The starting minibinder covered a largely aromatic, helical surface of a CooT family nickel-binding protein from Thermoprotei, and paired its N-terminal strand with the target's N-terminal segment. All structures and binding outcomes below came from computation rather than measurement.

Target: MCELTVKLSNGKEVLVTEDVLGTVYKYMRFSLTLEELTRELGLESWEEAYDFVKRFPAWIAWTPPSFFKYIKEKLCVEKKSTK

Starting binder and first parent sequence: SNNSVKLNELSLEEKVKLFLEHPEFMEDFANKYLGGKVSPKTIKRLIKAFIEISDLIGENGGEKPSFKEVRKIAKKYGLSDEAARALFKFYEQQ

A model of the two together, with the target as the first chain:
Amino acid sequence: MCELTVKLSNGKEVLVTEDVLGTVYKYMRFSLTLEELTRELGLESWEEAYDFVKRFPAWIAWTPPSFFKYIKEKLCVEKKSTK
Amino acid sequence: SNNSVKLNELSLEEKVKLFLEHPEFMEDFANKYLGGKVSPKTIKRLIKAFIEISDLIGENGGEKPSFKEVRKIAKKYGLSDEAARALFKFYEQQ
Repeated sequence: MCELTVKLSNGKEVLVTEDVLGTVYKYMRFSLTLEELTRELGLESWEEAYDFVKRFPAWIAWTPPSFFKYIKEKLCVEKKSTK
Repeated sequence: SNNSVKLNELSLEEKVKLFLEHPEFMEDFANKYLGGKVSPKTIKRLIKAFIEISDLIGENGGEKPSFKEVRKIAKKYGLSDEAARALFKFYEQQ
């Protein structure tokens, strides 16, 4: 099963789902604090959440949801494809 | 066998290719903010600027850049002031 992730400086990989993207979007619009982001992403500390945001490909957060769906399909469909 | 794709390890070329192979977003951007169709060369320049500006916002914890900062990045990629204003307006309206 193909998953899209962000790799943190400590080697941990955080799964990027539509829900995660929406949470990051709220953070970048100042609708969440860093502490709230930490909780919503299930991370261990604000430092880990900050590392995540710094490494997150923010360019995805400024595209529409349909573009993220496309990215998922493009990057993952070729694996385990039966075409 | 690698069952994950690390989004923060994509190269600039890989990112640009994603936008070029699904051009609806950039076409909609050009129609809304630049009054219509722009050349393929301009589209590629816009993609690069969009990626860099968006990543700068992420690096700054969500704080949007000033027009001056947007124009600096736009000029780096050979874009006009009109394109810089379009980019700035896009981020303001999101």

## Variant 1: K6P, F50L

Binder K6 formed a salt bridge with target E13, and F50 rested against target W62 and T63. With K6P and F50L, predicted engagement persisted about unchanged, and neither edit was kept. Those contacts disappeared, but new ones, including a salt bridge from binder E9 to target K7, may have compensated.

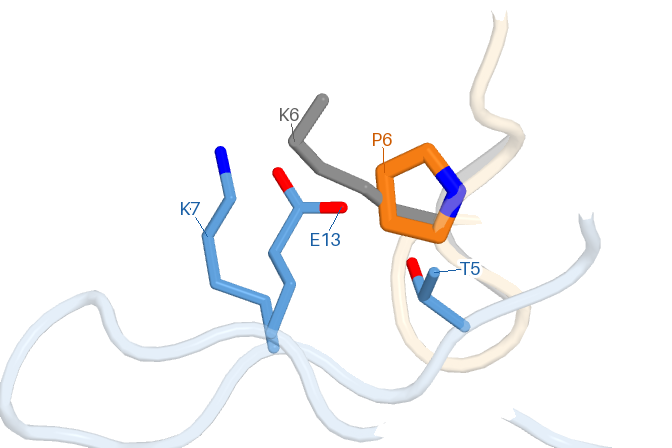
K6P, with the old side chain gray, the new one orange, and target T5, K7 and E13 blue. Dashes in these pictures mark polar contacts in a single prediction; the text counts only contacts that most of the models share.

## Variant 2: L10M, E63K

Binder L10 contacted target L75, while E63 grazed target F30. Taking on L10M and E63K brought a predicted loss of binding, so both were dropped. The new residues kept the same partners, leaving the loss unexplained.

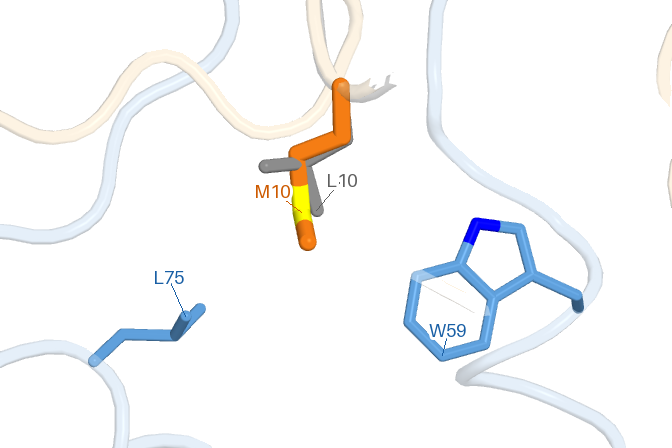
L10M beside target W59 and L75.

## Variant 3: L7R, F19Y

Binder L7 nestled among target L4, V16, P57 and I60, and F19, in the first helix, met target W59, T63 and F67. In the modelled complex, the L7R/F19Y variant bound more favorably and became the parent sequence.

Y19 kept the same partners, but R7 left the hydrophobic pocket, plausibly because its charge resisted burial. The binder shifted, losing its strand pairing with the target's N-terminus while L10 gained target W59 and K74. Neither edit was tested alone.

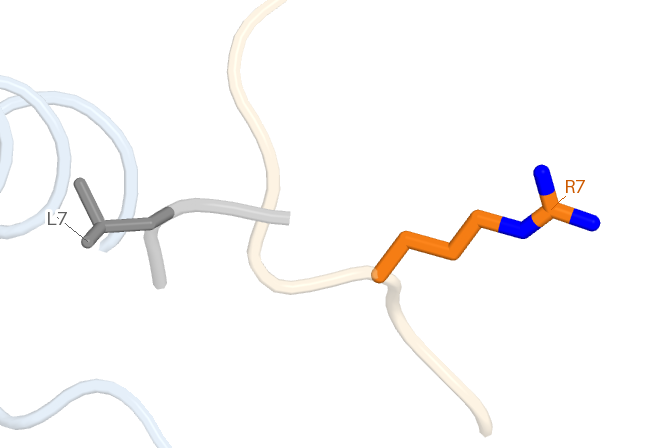
L7R, with the old binder laid onto the new pose.

## Variant 4: N3H, R7L

Binder N3 and R7 had no lasting partners. The N3H/R7L variant was expected to bind less tightly and was discarded. L7 re-entered its pocket, and H3 joined the restored strand pairing, while binder L10 lost target K74 and L18 lost target F67. The earlier arrangement apparently came at the expense of helical contacts.

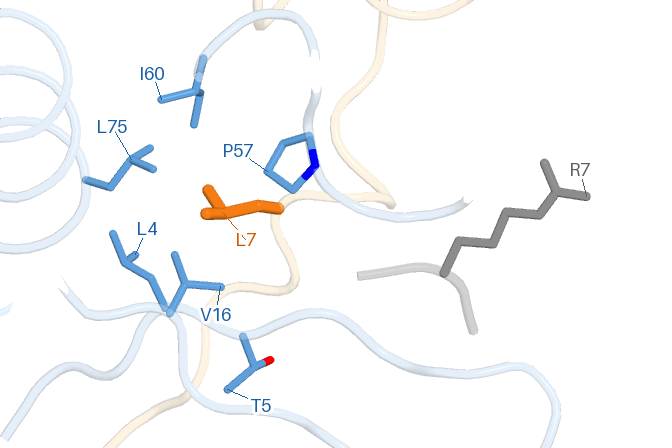
R7L among target L4, V16, P57 and I60, with the old binder laid onto the new pose.

## Variant 5: E9Q, E59S

Binder E9 and E59 only brushed target L75 and K54, respectively. With E9Q and E59S, the predicted grip was about as tight as before, and the parent sequence stood. Both contacts stayed marginal, suggesting that neither charge mattered much.

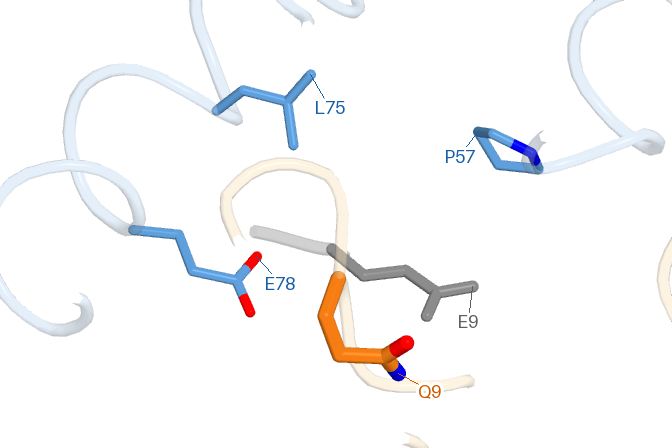
E9Q near target P57, L75 and E78.

## Variant 6: G58A, E59I

In the binder's third helix, G58 lay close to target M28, V53, K54 and A58, and E59 skimmed K54. With G58A and E59I, the computed hold was far weaker, and both were rejected. Local contacts changed little, but binder L10 lost target K74 and L18 lost target F67. Position 58 may have lacked room for a methyl group, or isoleucine may have suited the helix poorly.

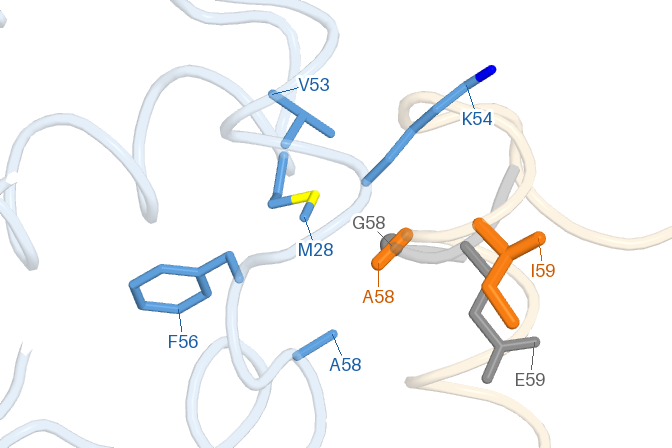
G58A and E59I near target M28, V53, K54, F56 and A58.

## Variant 7: N3H, K64R

Binder N3 had no stable partner, and loop residue K64 leaned on target F30. Predicted engagement intensified with N3H and K64R, and both were carried forward. R64 retained F30 and added a hydrogen bond to the backbone of target M28. Since H3 made no persistent contact, arginine's hydrogen-bonding guanidinium offered a plausible explanation, though its effect was not isolated.

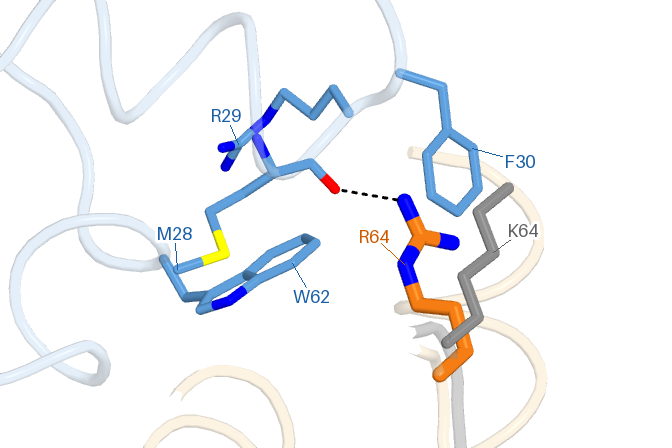
K64R beside target M28, R29, F30 and W62.

## Variant 8: L18M, G58K

Binder L18, in the first helix, sat among target W59, F67, Y70, I71 and K74, while G58 lightly touched target M28, V53, K54 and A58. Adopting L18M and G58K caused a large predicted loss of binding, so neither was kept. The binder could not be placed reliably. Lysine may have crowded the interface, or flexible methionine may have fitted less snugly.

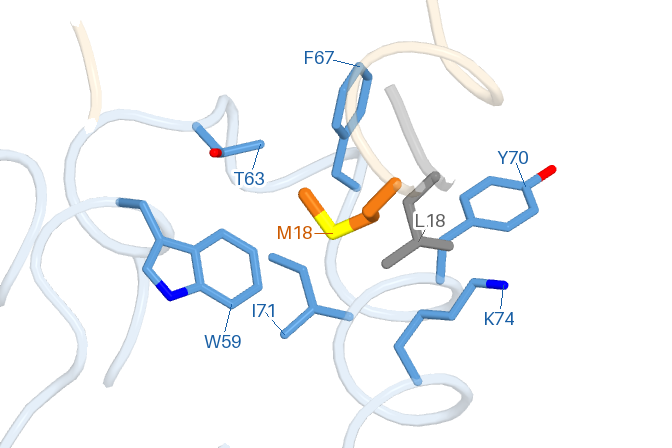
L18M among target W59, F67, Y70, I71 and K74.

## Variant 9: N2R, Y19F

Binder N2 lacked a regular partner, while Y19 contacted target W59, T63 and F67 and hydrogen-bonded to T63. In the model, the N2R/Y19F variant bound more favorably and became the parent sequence. R2 formed a salt bridge with target E78, despite the like charge of nearby K80, and F19 preserved the packing without the hydrogen bond. The charge pair may have helped, and the hydroxyl seemed dispensable.

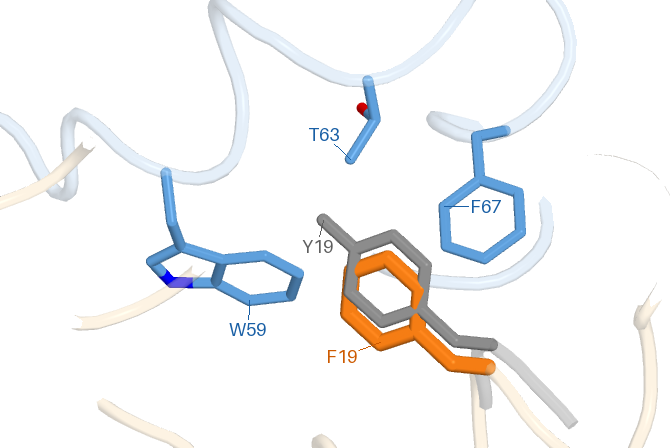
Y19F against target W59, T63 and F67.

## Variant 10: L10F, G62D

Binder L10 touched target W59, K74 and L75, and loop residue G62 grazed target Y27, M28, F30 and V53. The L10F/G62D variant was expected to bind far less tightly and was dropped. F10 traded K74 for target I71 and K79, and D62 hydrogen-bonded to Y27. Added bulk at either site may have driven the accompanying shift, which broke the links from binder R2 and H3 to target E78 and K79.

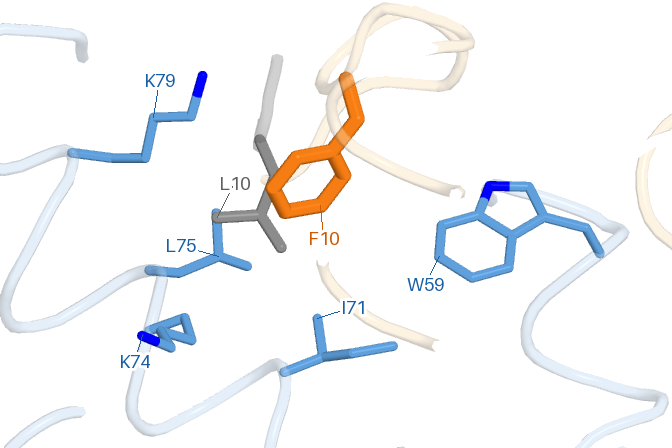
L10F among target W59, I71, K74, L75 and K79.

## Variant 11: L10F, F50I

Binder L10 lay against target W59, K74 and L75, and F50 against target W62 and T63. With L10F and F50I, the predicted grip was far looser, and the parent sequence remained. F10 exchanged K74 for target I71, I50 lost contact, and the R2 and H3 links broke again. Because variant 1 had tolerated losing the F50 contacts, suspicion fell on the bulkier F10.

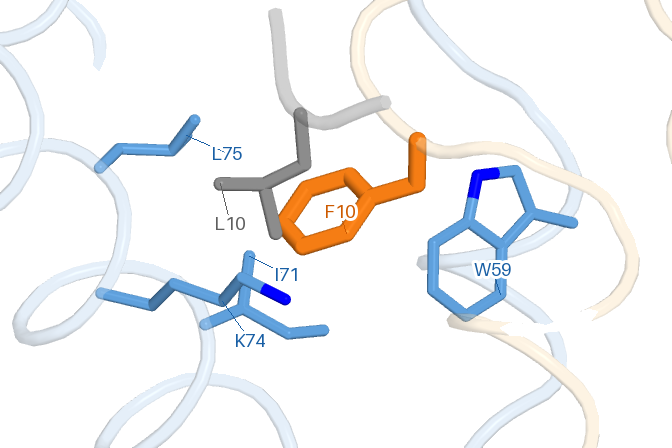
L10F beside target W59, I71, K74 and L75.

## Variant 12: I57L, Q94M

Binder I57 and the terminal Q94 both contacted target W62. With I57L and Q94M, the computed hold was much weaker, and neither was retained. L57 stayed on W62, but M94 moved to target R29, and the binder shifted, losing the R2 and H3 links. Packing around this tryptophan may have been sensitive to shape.

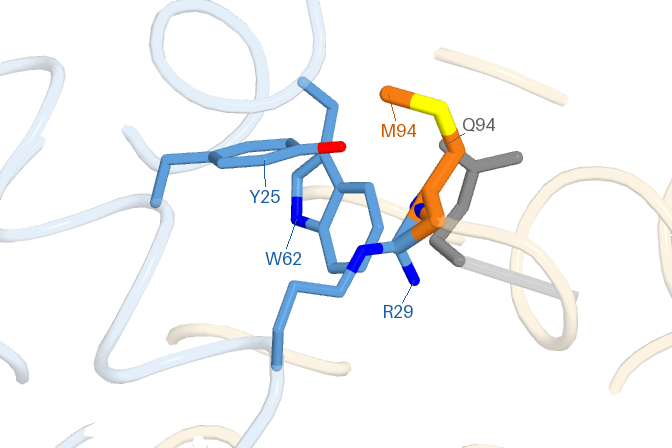
Q94M near target Y25, R29 and W62.

## Variant 13: K15F, E21W

In the binder's first helix, K15 lay against target W59, and E21 formed a salt bridge with target K74. Predicted engagement waned sharply with K15F and E21W, and both were discarded. No dependable model of the complex emerged. Losing the charge pair or introducing bulky rings could have been responsible.

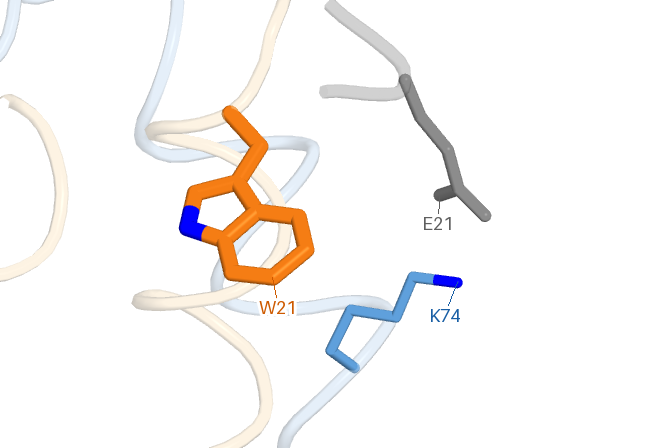
E21W beside target K74, with the variant laid onto the earlier pose.

## Variant 14: L10R, L18S

Binder L10 and L18 together covered target W59, F67, Y70, I71, K74 and L75. Taking on L10R and L18S produced a large predicted loss of binding, and the parent sequence stood. The binder's placement was uncertain, but charged arginine and small, polar serine probably suited this mostly hydrophobic patch poorly.

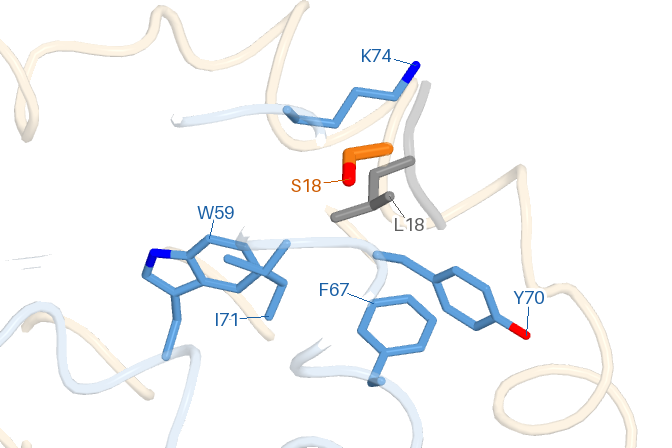
L18S among target W59, F67, Y70, I71 and K74, with the variant laid onto the earlier pose.

## Variant 15: K15H, F25H

Binder K15 touched target W59, and F25, in the second helix, met target T63 and P64. In the calculations, the K15H/F25H variant bound far less favorably and was rejected. Its contacts could not be assigned with confidence. Histidine may have replaced neither lysine's long chain nor phenylalanine's nonpolar ring adequately.

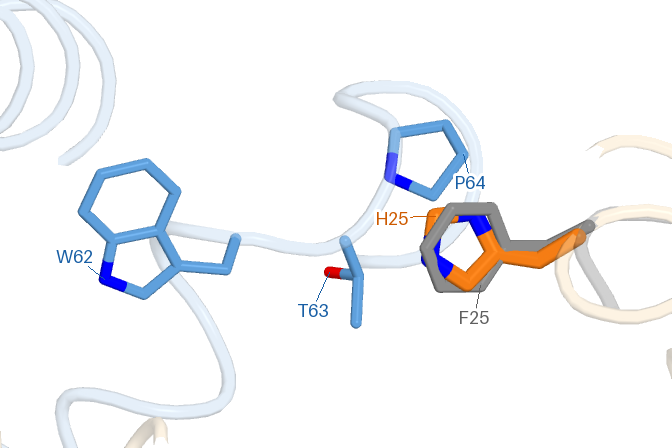
F25H near target W62, T63 and P64, with the variant laid onto the earlier pose.

## Variant 16: E59D, R64K

Binder E59 brushed target K54, while R64 contacted target F30 and W62 and hydrogen-bonded to the M28 backbone. The E59D/R64K variant was expected to bind much less tightly and was dropped. D59 remained peripheral, K64 kept only F30, and the shifted binder lost its R2 and H3 links. This supported a role for arginine, although aspartate's low helix propensity could also have contributed.

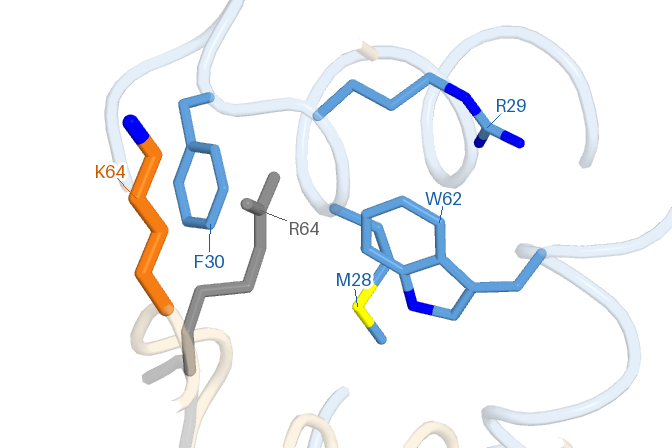
R64K beside target M28, R29, F30 and W62.

## Variant 17: D55Y, N60A

In the binder's third helix, D55 hydrogen-bonded to the backbone of target A58 and W59, and N60 grazed target Y50. With D55Y and N60A, the modelled grip was far looser, and neither was kept. A60 stayed marginal, while Y55 contacted and hydrogen-bonded to W59 but lost A58. The binder shifted and lost the R2 and H3 links, perhaps because tyrosine could not match aspartate's compact fit against the backbone.

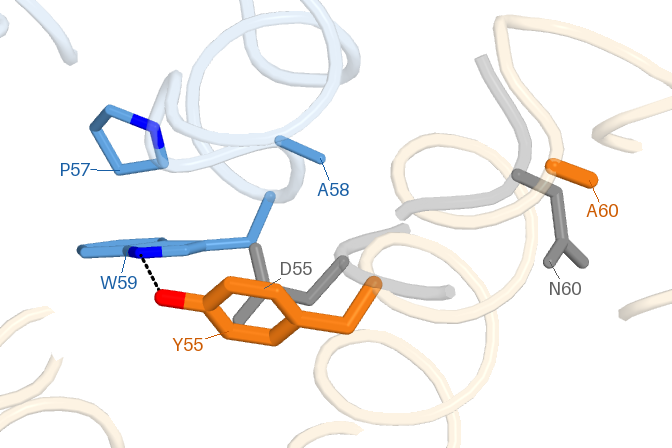
D55Y and N60A with target P57, A58 and W59.

## Resulting design and predicted preferences

Variant 9 was the best design, predicted to bind far better than the start in a confidently modelled complex. It carried N2R, N3H, L7R and K64R, with position 19 restored to phenylalanine.

Final sequence: SRHSVKRNELSLEEKVKLFLEHPEFMEDFANKYLGGKVSPKTIKRLIKAFIEISDLIGENGGERPSFKEVRKIAKKYGLSDEAARALFKFYEQQ

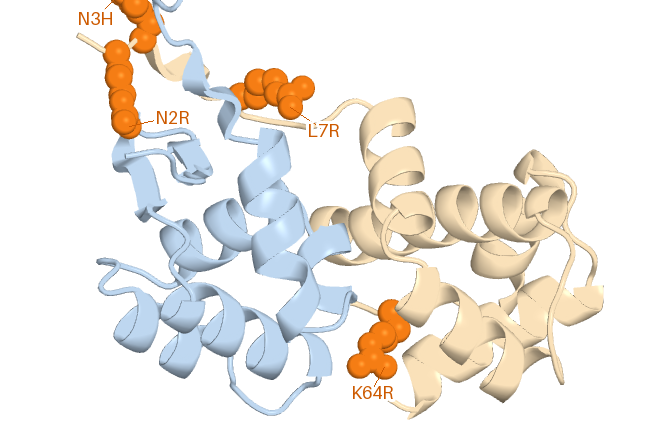
The final complex, with the target pale blue, the binder pale orange and side chains that differ from the start as orange spheres.

The predictions favored a hydrophobic core, with binder leucines 10 and 18 on the target patch around W59, F67, I71 and L75, phenylalanines 19 and 25 around target T63, and binder F50, I57 and Y91 on target W62. Around it, they favored binder K15 and Q94 against the two tryptophans, E21 opposite target K74, and D55 and R64 hydrogen-bonded to the target backbone. At the binder's N-terminus, the preferred arrangement paired R2 with target E78 and the backbones of H3, V5 and R7 with target K79, V77 and L75.

Although edits were only tested in pairs, the predictions argued against leucine at binder position 7, added bulk at 10, 55, 58 or 62, rings at 15 or 21, polar replacements at 10, 18 or 25, and lysine at 64.